Interviewer: How does a binder cover a patch of hydrophobic side chains while also satisfying the charged residues around it? That is the problem posed by this mostly helical site on an antitoxin VbhA domain-containing protein from Alphaproteobacteria.

The target is: MAKKPAIGDTLKDEALKKLIRETVASAGALSPDDIPHTVKQRIREQAAGDLDVDAYIREAIKSRNKR

The starting minibinder, of 94 residues, is: SLDEVEAKLRRLLSKGEAIERSGEVSKRAIRKVKALLRELDGVVREYQRLARANRNGSGATQRRIRYVYDLIVEVAFDLNLLLIKLEIAVAAMN

Predicted starting complex, target first:
Amino acid sequence: MAKKPAIGDTLKDEALKKLIRETVASAGALSPDDIPHTVKQRIREQAAGDLDVDAYIREAIKSRNKR
Amino acid sequence: SLDEVEAKLRRLLSKGEAIERSGEVSKRAIRKVKALLRELDGVVREYQRLARANRNGSGATQRRIRYVYDLIVEVAFDLNLLLIKLEIAVAAMN
Repeated sequence: MAKKPAIGDTLKDEALKKLIRETVASAGALSPDDIPHTVKQRIREQAAGDLDVDAYIREAIKSRNKR
Repeated sequence: SLDEVEAKLRRLLSKGEAIERSGEVSKRAIRKVKALLRELDGVVREYQRLARANRNGSGATQRRIRYVYDLIVEVAFDLNLLLIKLEIAVAAMN
């Protein structure tokens, strides 16, 4: 469908981290494998550059557990 | 376990309802939030129904449960993304 998302619609890093944290919390995800590939692709589309989505998801999961 | 998954899904539903109540957003955005919340509610109810059916341990039922869970995560992502963009838009008005 869209090859690249609309120009200027990407999220800054803080907002991107919040999106991932909230999605992980909302889904009750325990590992990156709980997050569908399609959702990971959509997360990458929100980033301005290359994104290690699994690393961000793991960090969000760890942050939830520590608190 | 199914009980833990169900509890997490109920918290997801509660968060979606809270997002609807807390947003100071345009009417179009509110309409989209409400549509996503309705979709989420439907998929969560289907998940709960499948989880009850899976007490027999059928592999076909387990595959359907995973599929429905994936849909829940997709809808939750859409809802969270929309809320974040709305929060940014509201902040920009000030």

Designer: The binder begins with its third helix lying across the site. All structures and outcomes here come from computation, with no experimental measurement. Each round is compared with the reference, the best design so far.

Interviewer: What is the predicted binding consequence of Asp70Glu?

Designer: None. Both acids, in the binder's third helix, rest against target Pro36. The extra methylene keeps the charge and finds no new partner, so the reference stays.

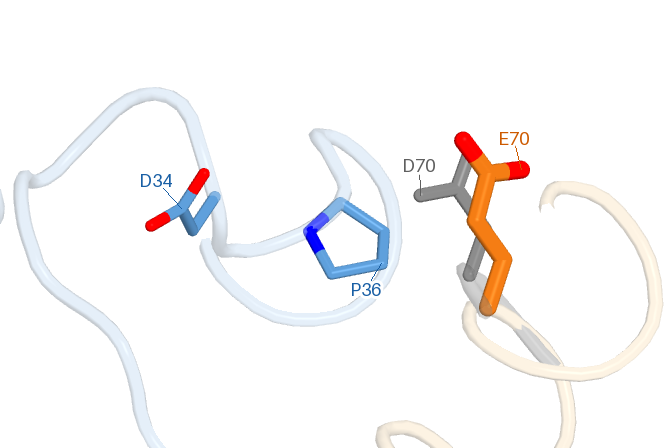
Asp70Glu near target Asp34 and Pro36, with the old side chain gray, the new one orange and target residues blue. In every panel, a dashed line is a polar contact in that particular model; the text goes by what most predictions agree on, which may be fewer bonds.

Interviewer: Is predicted binding preserved, improved or reduced following Leu12Gln with Asn80Ile?

Designer: Preserved. Binder position 12, in the first helix, only grazes the target either way. In the third helix, Ile80 gives up hydrogen bonds to target Ser26 and the Glu22 backbone, but still touches Glu22 and reaches Leu19. Added packing may offset the lost bonds. Neither replacement is kept.

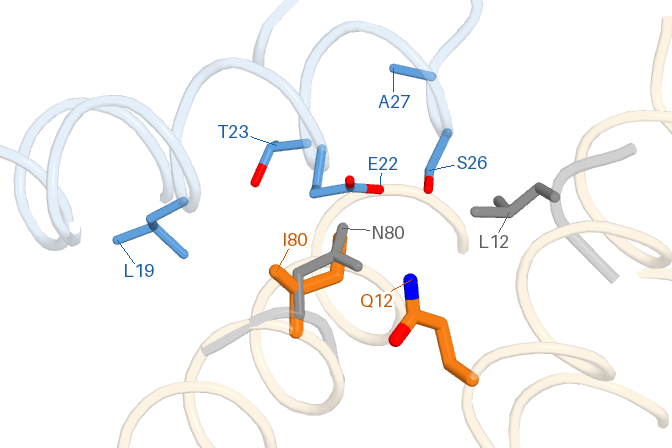
Asn80Ile and Leu12Gln with target Leu19, Glu22, Thr23, Ser26 and Ala27.

Interviewer: If we make Phe77Asp, do we expect to lose affinity?

Designer: Yes, predicted affinity falls sharply. The binder's Phe77 sits among target Leu19, Thr23, Val39, Arg42 and Ile43. The variant cannot be placed reliably, so its contacts are unknown, but a short, charged side chain is probably costly to bury in that largely hydrophobic pocket. Phenylalanine stays.

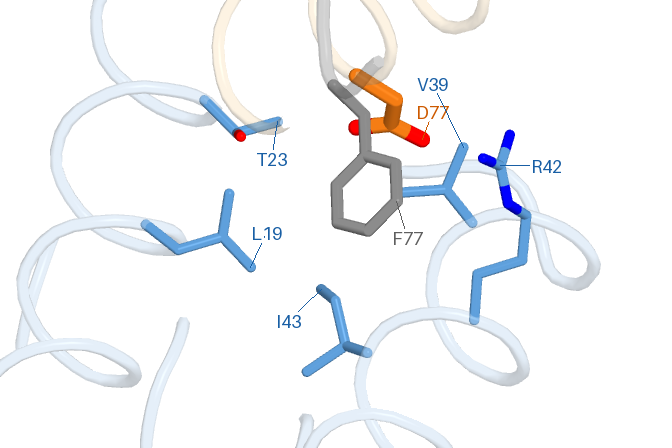
Phe77Asp overlaid on the reference pose, with target Leu19, Thr23, Val39, Arg42 and Ile43.

Interviewer: Is modelled binding lost with Ile72Met?

Designer: No, it's predicted to strengthen. Ile72, in the binder's third helix, has no stable contact, whereas methionine just brushes target Ala27. Its flexible, unbranched chain may fit better, though so light a touch hardly explains the gain, especially as binder Asn80 loses its hydrogen bond to the target's Glu22 backbone. This becomes the reference.

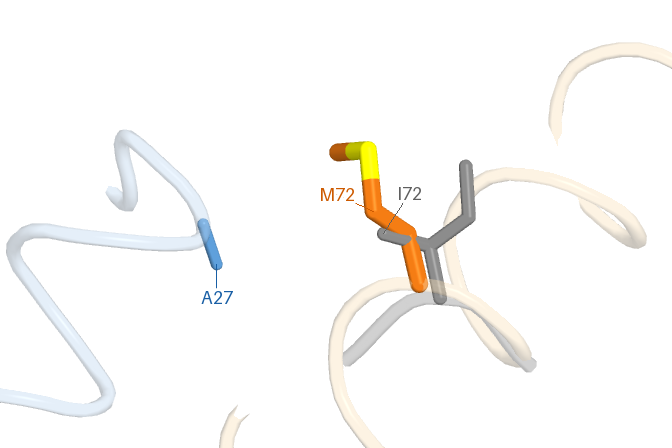
Ile72Met beside target Ala27.

Interviewer: With Val73Ile and Asn80Met, is the binder expected to hold on as well as before?

Designer: No, it's predicted to hold on less well. Binder position 73 keeps target Ala27, Ile35, Pro36 and Val39 as neighbours, while position 80 adds target Leu19 to Glu22. Binder Lys85 shifts its hydrogen bond from the backbone of target Gly8 to that of Asp9. These contacts reveal no clear cause, and both replacements are dropped.

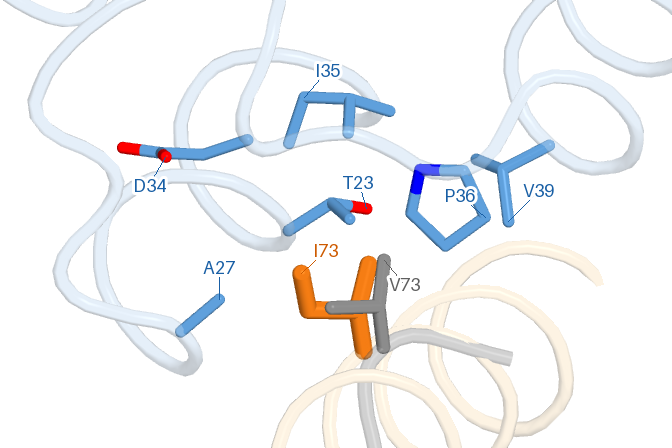
Val73Ile among target Ala27, Ile35, Pro36 and Val39.

Interviewer: Give me a verdict on the computed effect of Ile84Gln on binding.

Designer: Decline. The binder's Ile84 lies against target Lys18 and Leu19. Glutamine instead touches target Ala15 and hydrogen-bonds to its backbone. Although binder Lys8 gains a salt bridge to target Glu22, the polar contacts apparently cannot repay the lost hydrophobic packing. Isoleucine remains.

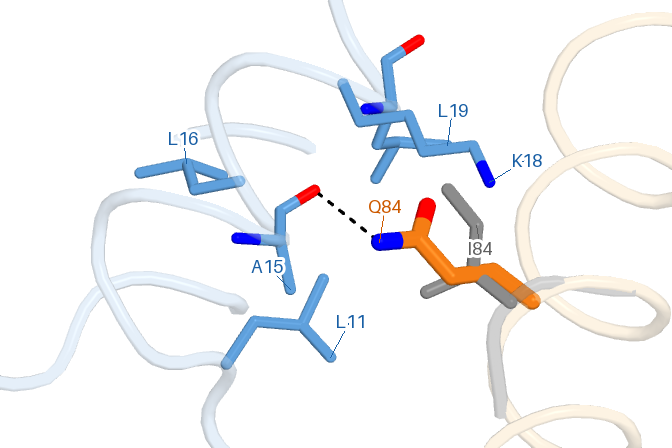
Ile84Gln with target Ala15, Lys18 and Leu19.

Interviewer: Does Leu81Ala preserve, improve or reduce predicted binding?

Designer: It reduces it. Binder Leu81 spans target Leu19 and Gln46, while alanine reaches only Leu19, probably leaving a gap. Binder Lys85 also loses hydrogen bonds to target Gly8 and Gln46, and binder Lys15 approaches the like charge of target Lys18. The reference stands.

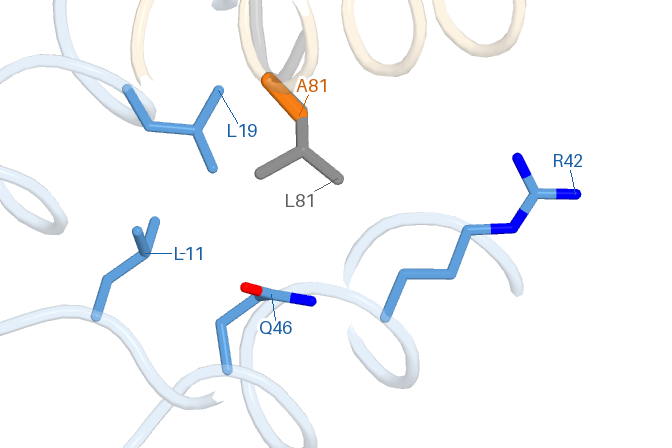
Leu81Ala with target Leu11, Leu19, Arg42 and Gln46.

Interviewer: If we make Leu37Lys and Gln48His, do we lose predicted affinity?

Designer: No, the prediction is a gain. Neither original residue, in the binder's second helix, touches the target consistently. Now Lys37 forms a salt bridge with target Glu22, His48 skims target Ala27, and binder Asn80 hydrogen-bonds to target Thr23. Charge pairing plausibly helps, though the two effects are not separated. Both enter the reference.

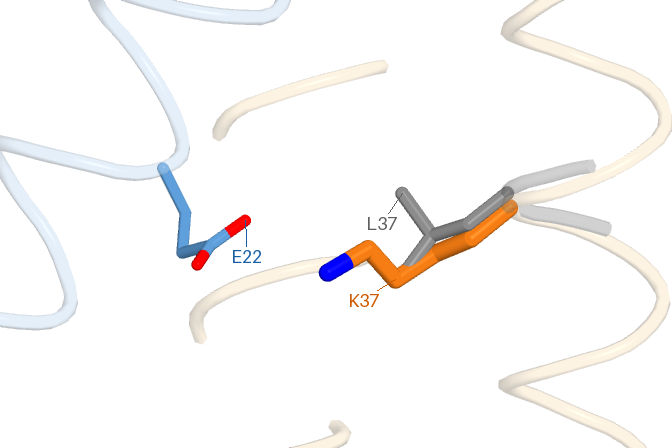
Leu37Lys beside target Glu22.

Interviewer: Is binding predicted to be lost with Phe77Ile and Asn80Lys?

Designer: Yes, modelled binding declines. Isoleucine still meets target Leu19, Val39, Arg42 and Ile43, but may fill the pocket less fully than the ring. Lysine touches target Glu22 without asparagine's hydrogen bond to Thr23, and binder Ile84 slips off target Lys18. Either replacement could be responsible, and neither is retained.

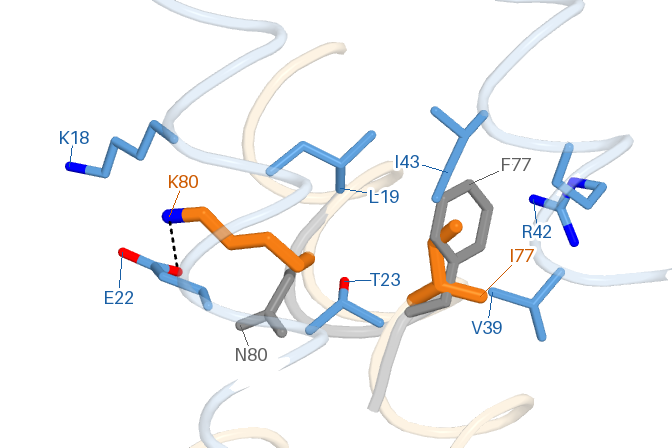
Phe77Ile and Asn80Lys with target Leu19, Glu22, Thr23, Val39, Arg42 and Ile43.

Interviewer: Does the variant with Glu74Tyr and Ile84Trp hold on as well in the model?

Designer: No, its predicted hold is far weaker. Binder Glu74 hydrogen-bonds to target Thr38, touches Val39 and forms a salt bridge with Arg42. Tyrosine still contacts Val39 and hydrogen-bonds to Arg42, but lacks the charge. Tryptophan, perhaps too bulky, leaves target Lys18 and Leu19 for Ala15. Both losses may matter, and the pair is discarded.

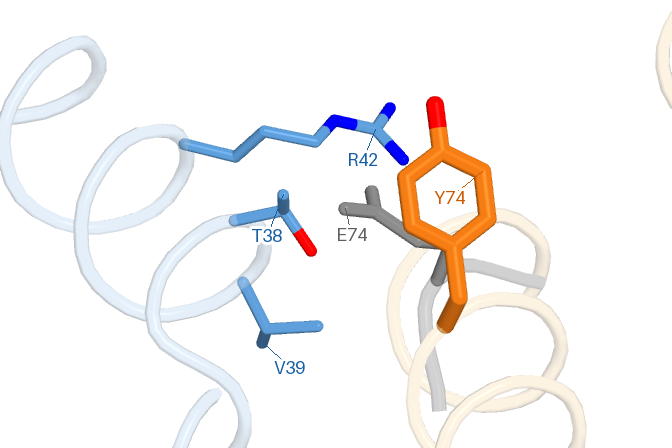
Glu74Tyr with target Thr38, Val39 and Arg42.

Interviewer: How would you sum up the predicted binding effect of Ala76Tyr?

Designer: Decline. Ala76, in the binder's third helix, lightly touches target Thr23 and Ser26. Tyrosine leans on Ser26, but binder Asn80 loses its packing against target Glu22. The large ring may disturb the neighbouring fit, so alanine stays.

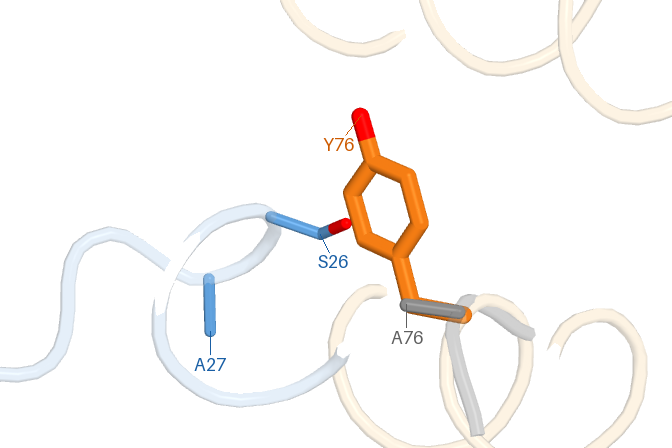
Ala76Tyr beside target Ser26 and Ala27.

Interviewer: Following Ala29Pro and Tyr69Ser, is computed binding preserved, improved or reduced?

Designer: Improved. Binder position 29, in the second helix, makes no lasting contact either way. Binder Tyr69 lies against target Ala27 and Asp34 and hydrogen-bonds to the Ala27 backbone, whereas serine merely grazes Asp34. Meanwhile binder Arg66 gains a hydrogen bond to the target's Asp33 backbone, binder Val44 meets target Ala27, and binder Val73 trades Ala27 for target Ile35. The helices may settle differently, but neither replacement can be credited alone. Both join the reference.

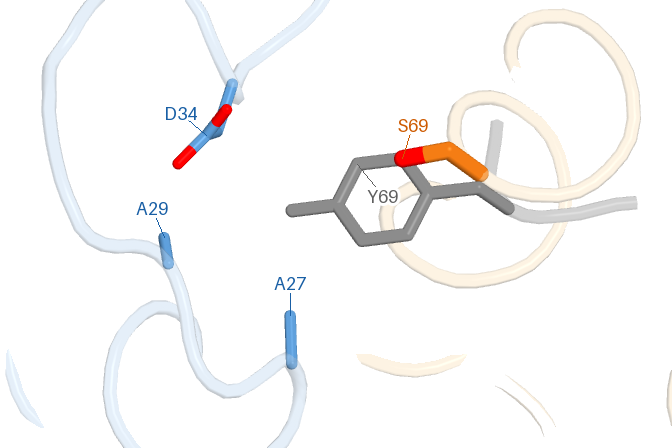
Tyr69Ser with the target's Ala27, Ala29 and Asp34.

Interviewer: Should we expect His48Gln with Asp78Ser to cost affinity?

Designer: No, predicted affinity is kept. Glutamine exchanges histidine's hydrogen bond to the target's Ala27 backbone for a faint touch on Gly28. Serine replaces a salt bridge to target Arg42 with a hydrogen bond, which may be enough with binder Glu74 nearby. With no gain, the reference is unchanged.

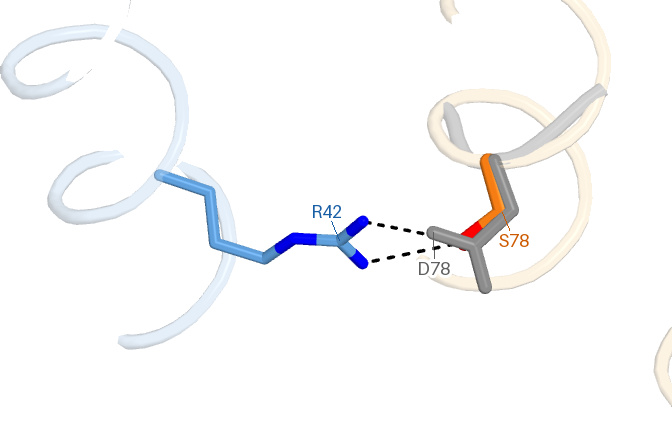
Asp78Ser beside target Arg42.

Interviewer: Is computed binding lost with Leu40Phe and Glu74Leu?

Designer: Yes, it's predicted to decline. Phenylalanine, in the binder's second helix, makes fuller contact with target Ser26. Binder Leu74 still touches target Val39 but cannot form the salt bridge with Arg42. Binder Val44 and His48 also lose target Ala27, and binder Phe77 loses target Thr23. The missing charge is one possible cause, and neither replacement goes forward.

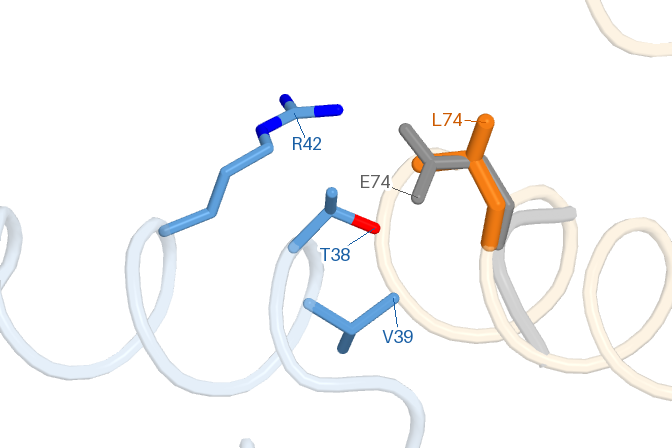
Glu74Leu with target Thr38, Val39 and Arg42.

Interviewer: Is the Ala92Pro variant predicted to hold the target as well as before?

Designer: Yes, just as well. Neither residue has a persistent target contact. Proline usually disrupts helices, but near the end of the binder's third helix there is probably little to disturb. The reference keeps alanine.

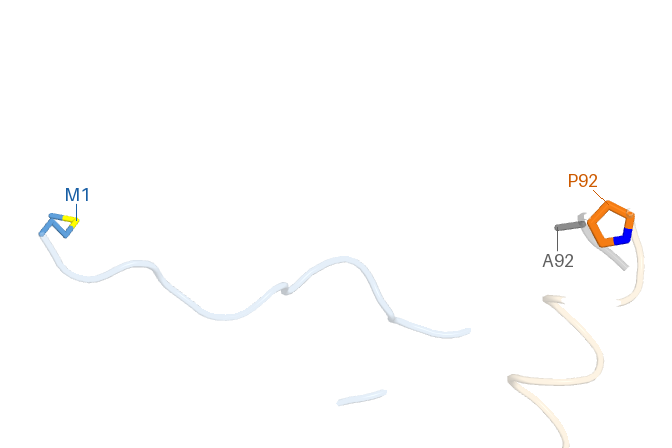
Ala92Pro with target Met1.

Interviewer: What change in binding is predicted for Ile84Met?

Designer: None. Methionine retains the contacts with target Lys18 and Leu19 and extends to Leu11 and Ala15. Glutamine and tryptophan both abandon Lys18 and Leu19, which suggests that covering those residues matters more than reaching further. Isoleucine stays in the reference.

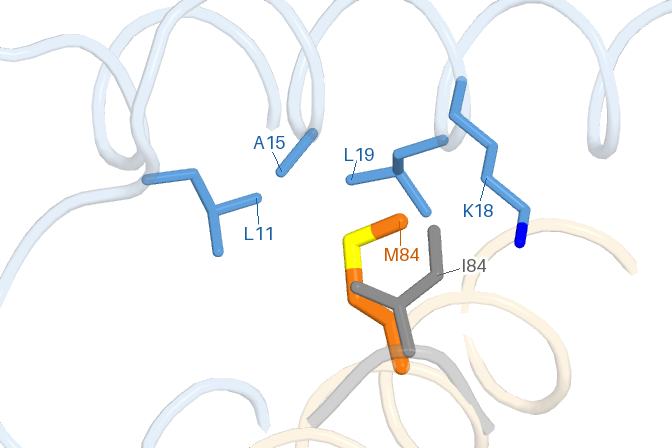
Ile84Met among target Leu11, Ala15, Lys18 and Leu19.

Interviewer: Is modelled binding preserved, improved or reduced after Asn80Tyr?

Designer: Reduced. Tyrosine keeps a hydrogen bond to target Ser26 and lies against Glu22 and Thr23, but loses the bond to the Glu22 backbone. Binder Val44, Arg66 and Val73 also lose their recently gained contacts. Since isoleucine is tolerated earlier without that backbone bond, the ring's bulk seems the likelier cause. Asparagine is retained.

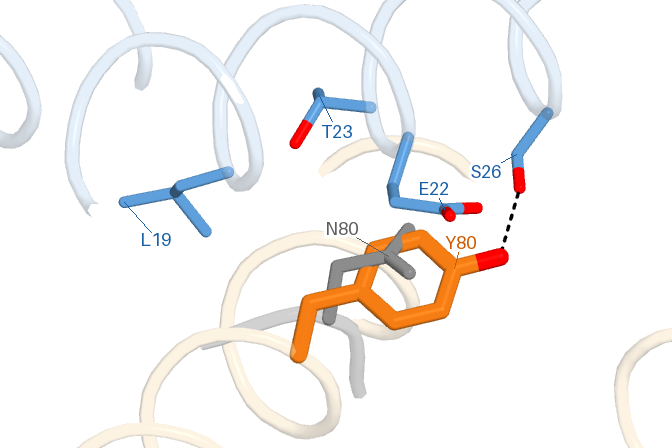
Asn80Tyr with target Leu19, Glu22, Thr23 and Ser26.

Interviewer: Which design comes out best overall?

Designer: The one carrying Ala29Pro, Leu37Lys, Gln48His, Tyr69Ser and Ile72Met. Its predicted binding is far better than the starting design's, and its interface is modelled with confidence.

Its sequence is: SLDEVEAKLRRLLSKGEAIERSGEVSKRPIRKVKALKRELDGVVREYHRLARANRNGSGATQRRIRYVSDLMVEVAFDLNLLLIKLEIAVAAMN

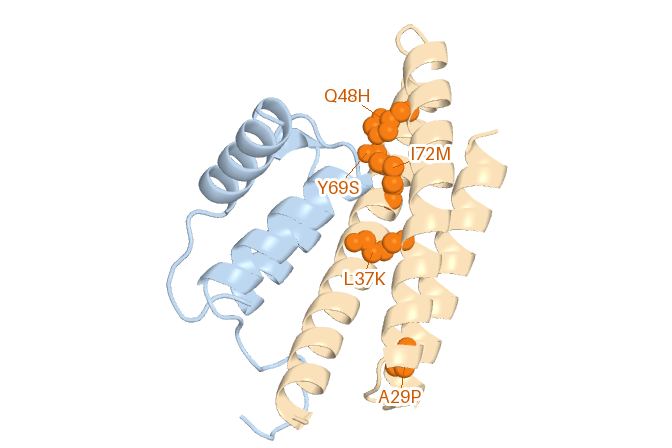
The whole final complex, with the target pale blue, the binder pale orange and side chains that differ from the start as orange spheres.

Interviewer: What does this target want from a binder?

Designer: The predictions favor a hydrophobic stripe along the binder's third helix, centred on target Leu19. That means phenylalanine at 77, leucine's reach at 81, and isoleucine or methionine at 84. Beside it, binder Met72 and Val73 cover target Ala27 and the region around Pro36.

Around that core, the favored design pairs opposite charges: binder Lys37 with target Glu22, binder Glu87 with target Lys18, and binder Glu74 and Asp78 with target Arg42. Glutamate at 74 looks worth keeping, although it is only ever replaced alongside another residue, while serine appears acceptable at 78. Small side chains suit binder position 76 and, in company with Pro29, position 69. Asparagine suits 80, with isoleucine apparently tolerated.

The predictions argue against aspartate at 77, glutamine at 84, shrinking 81 to alanine, and tyrosine's bulk at 76 or 80. A new contact seems worth little here if it displaces the packing already in place.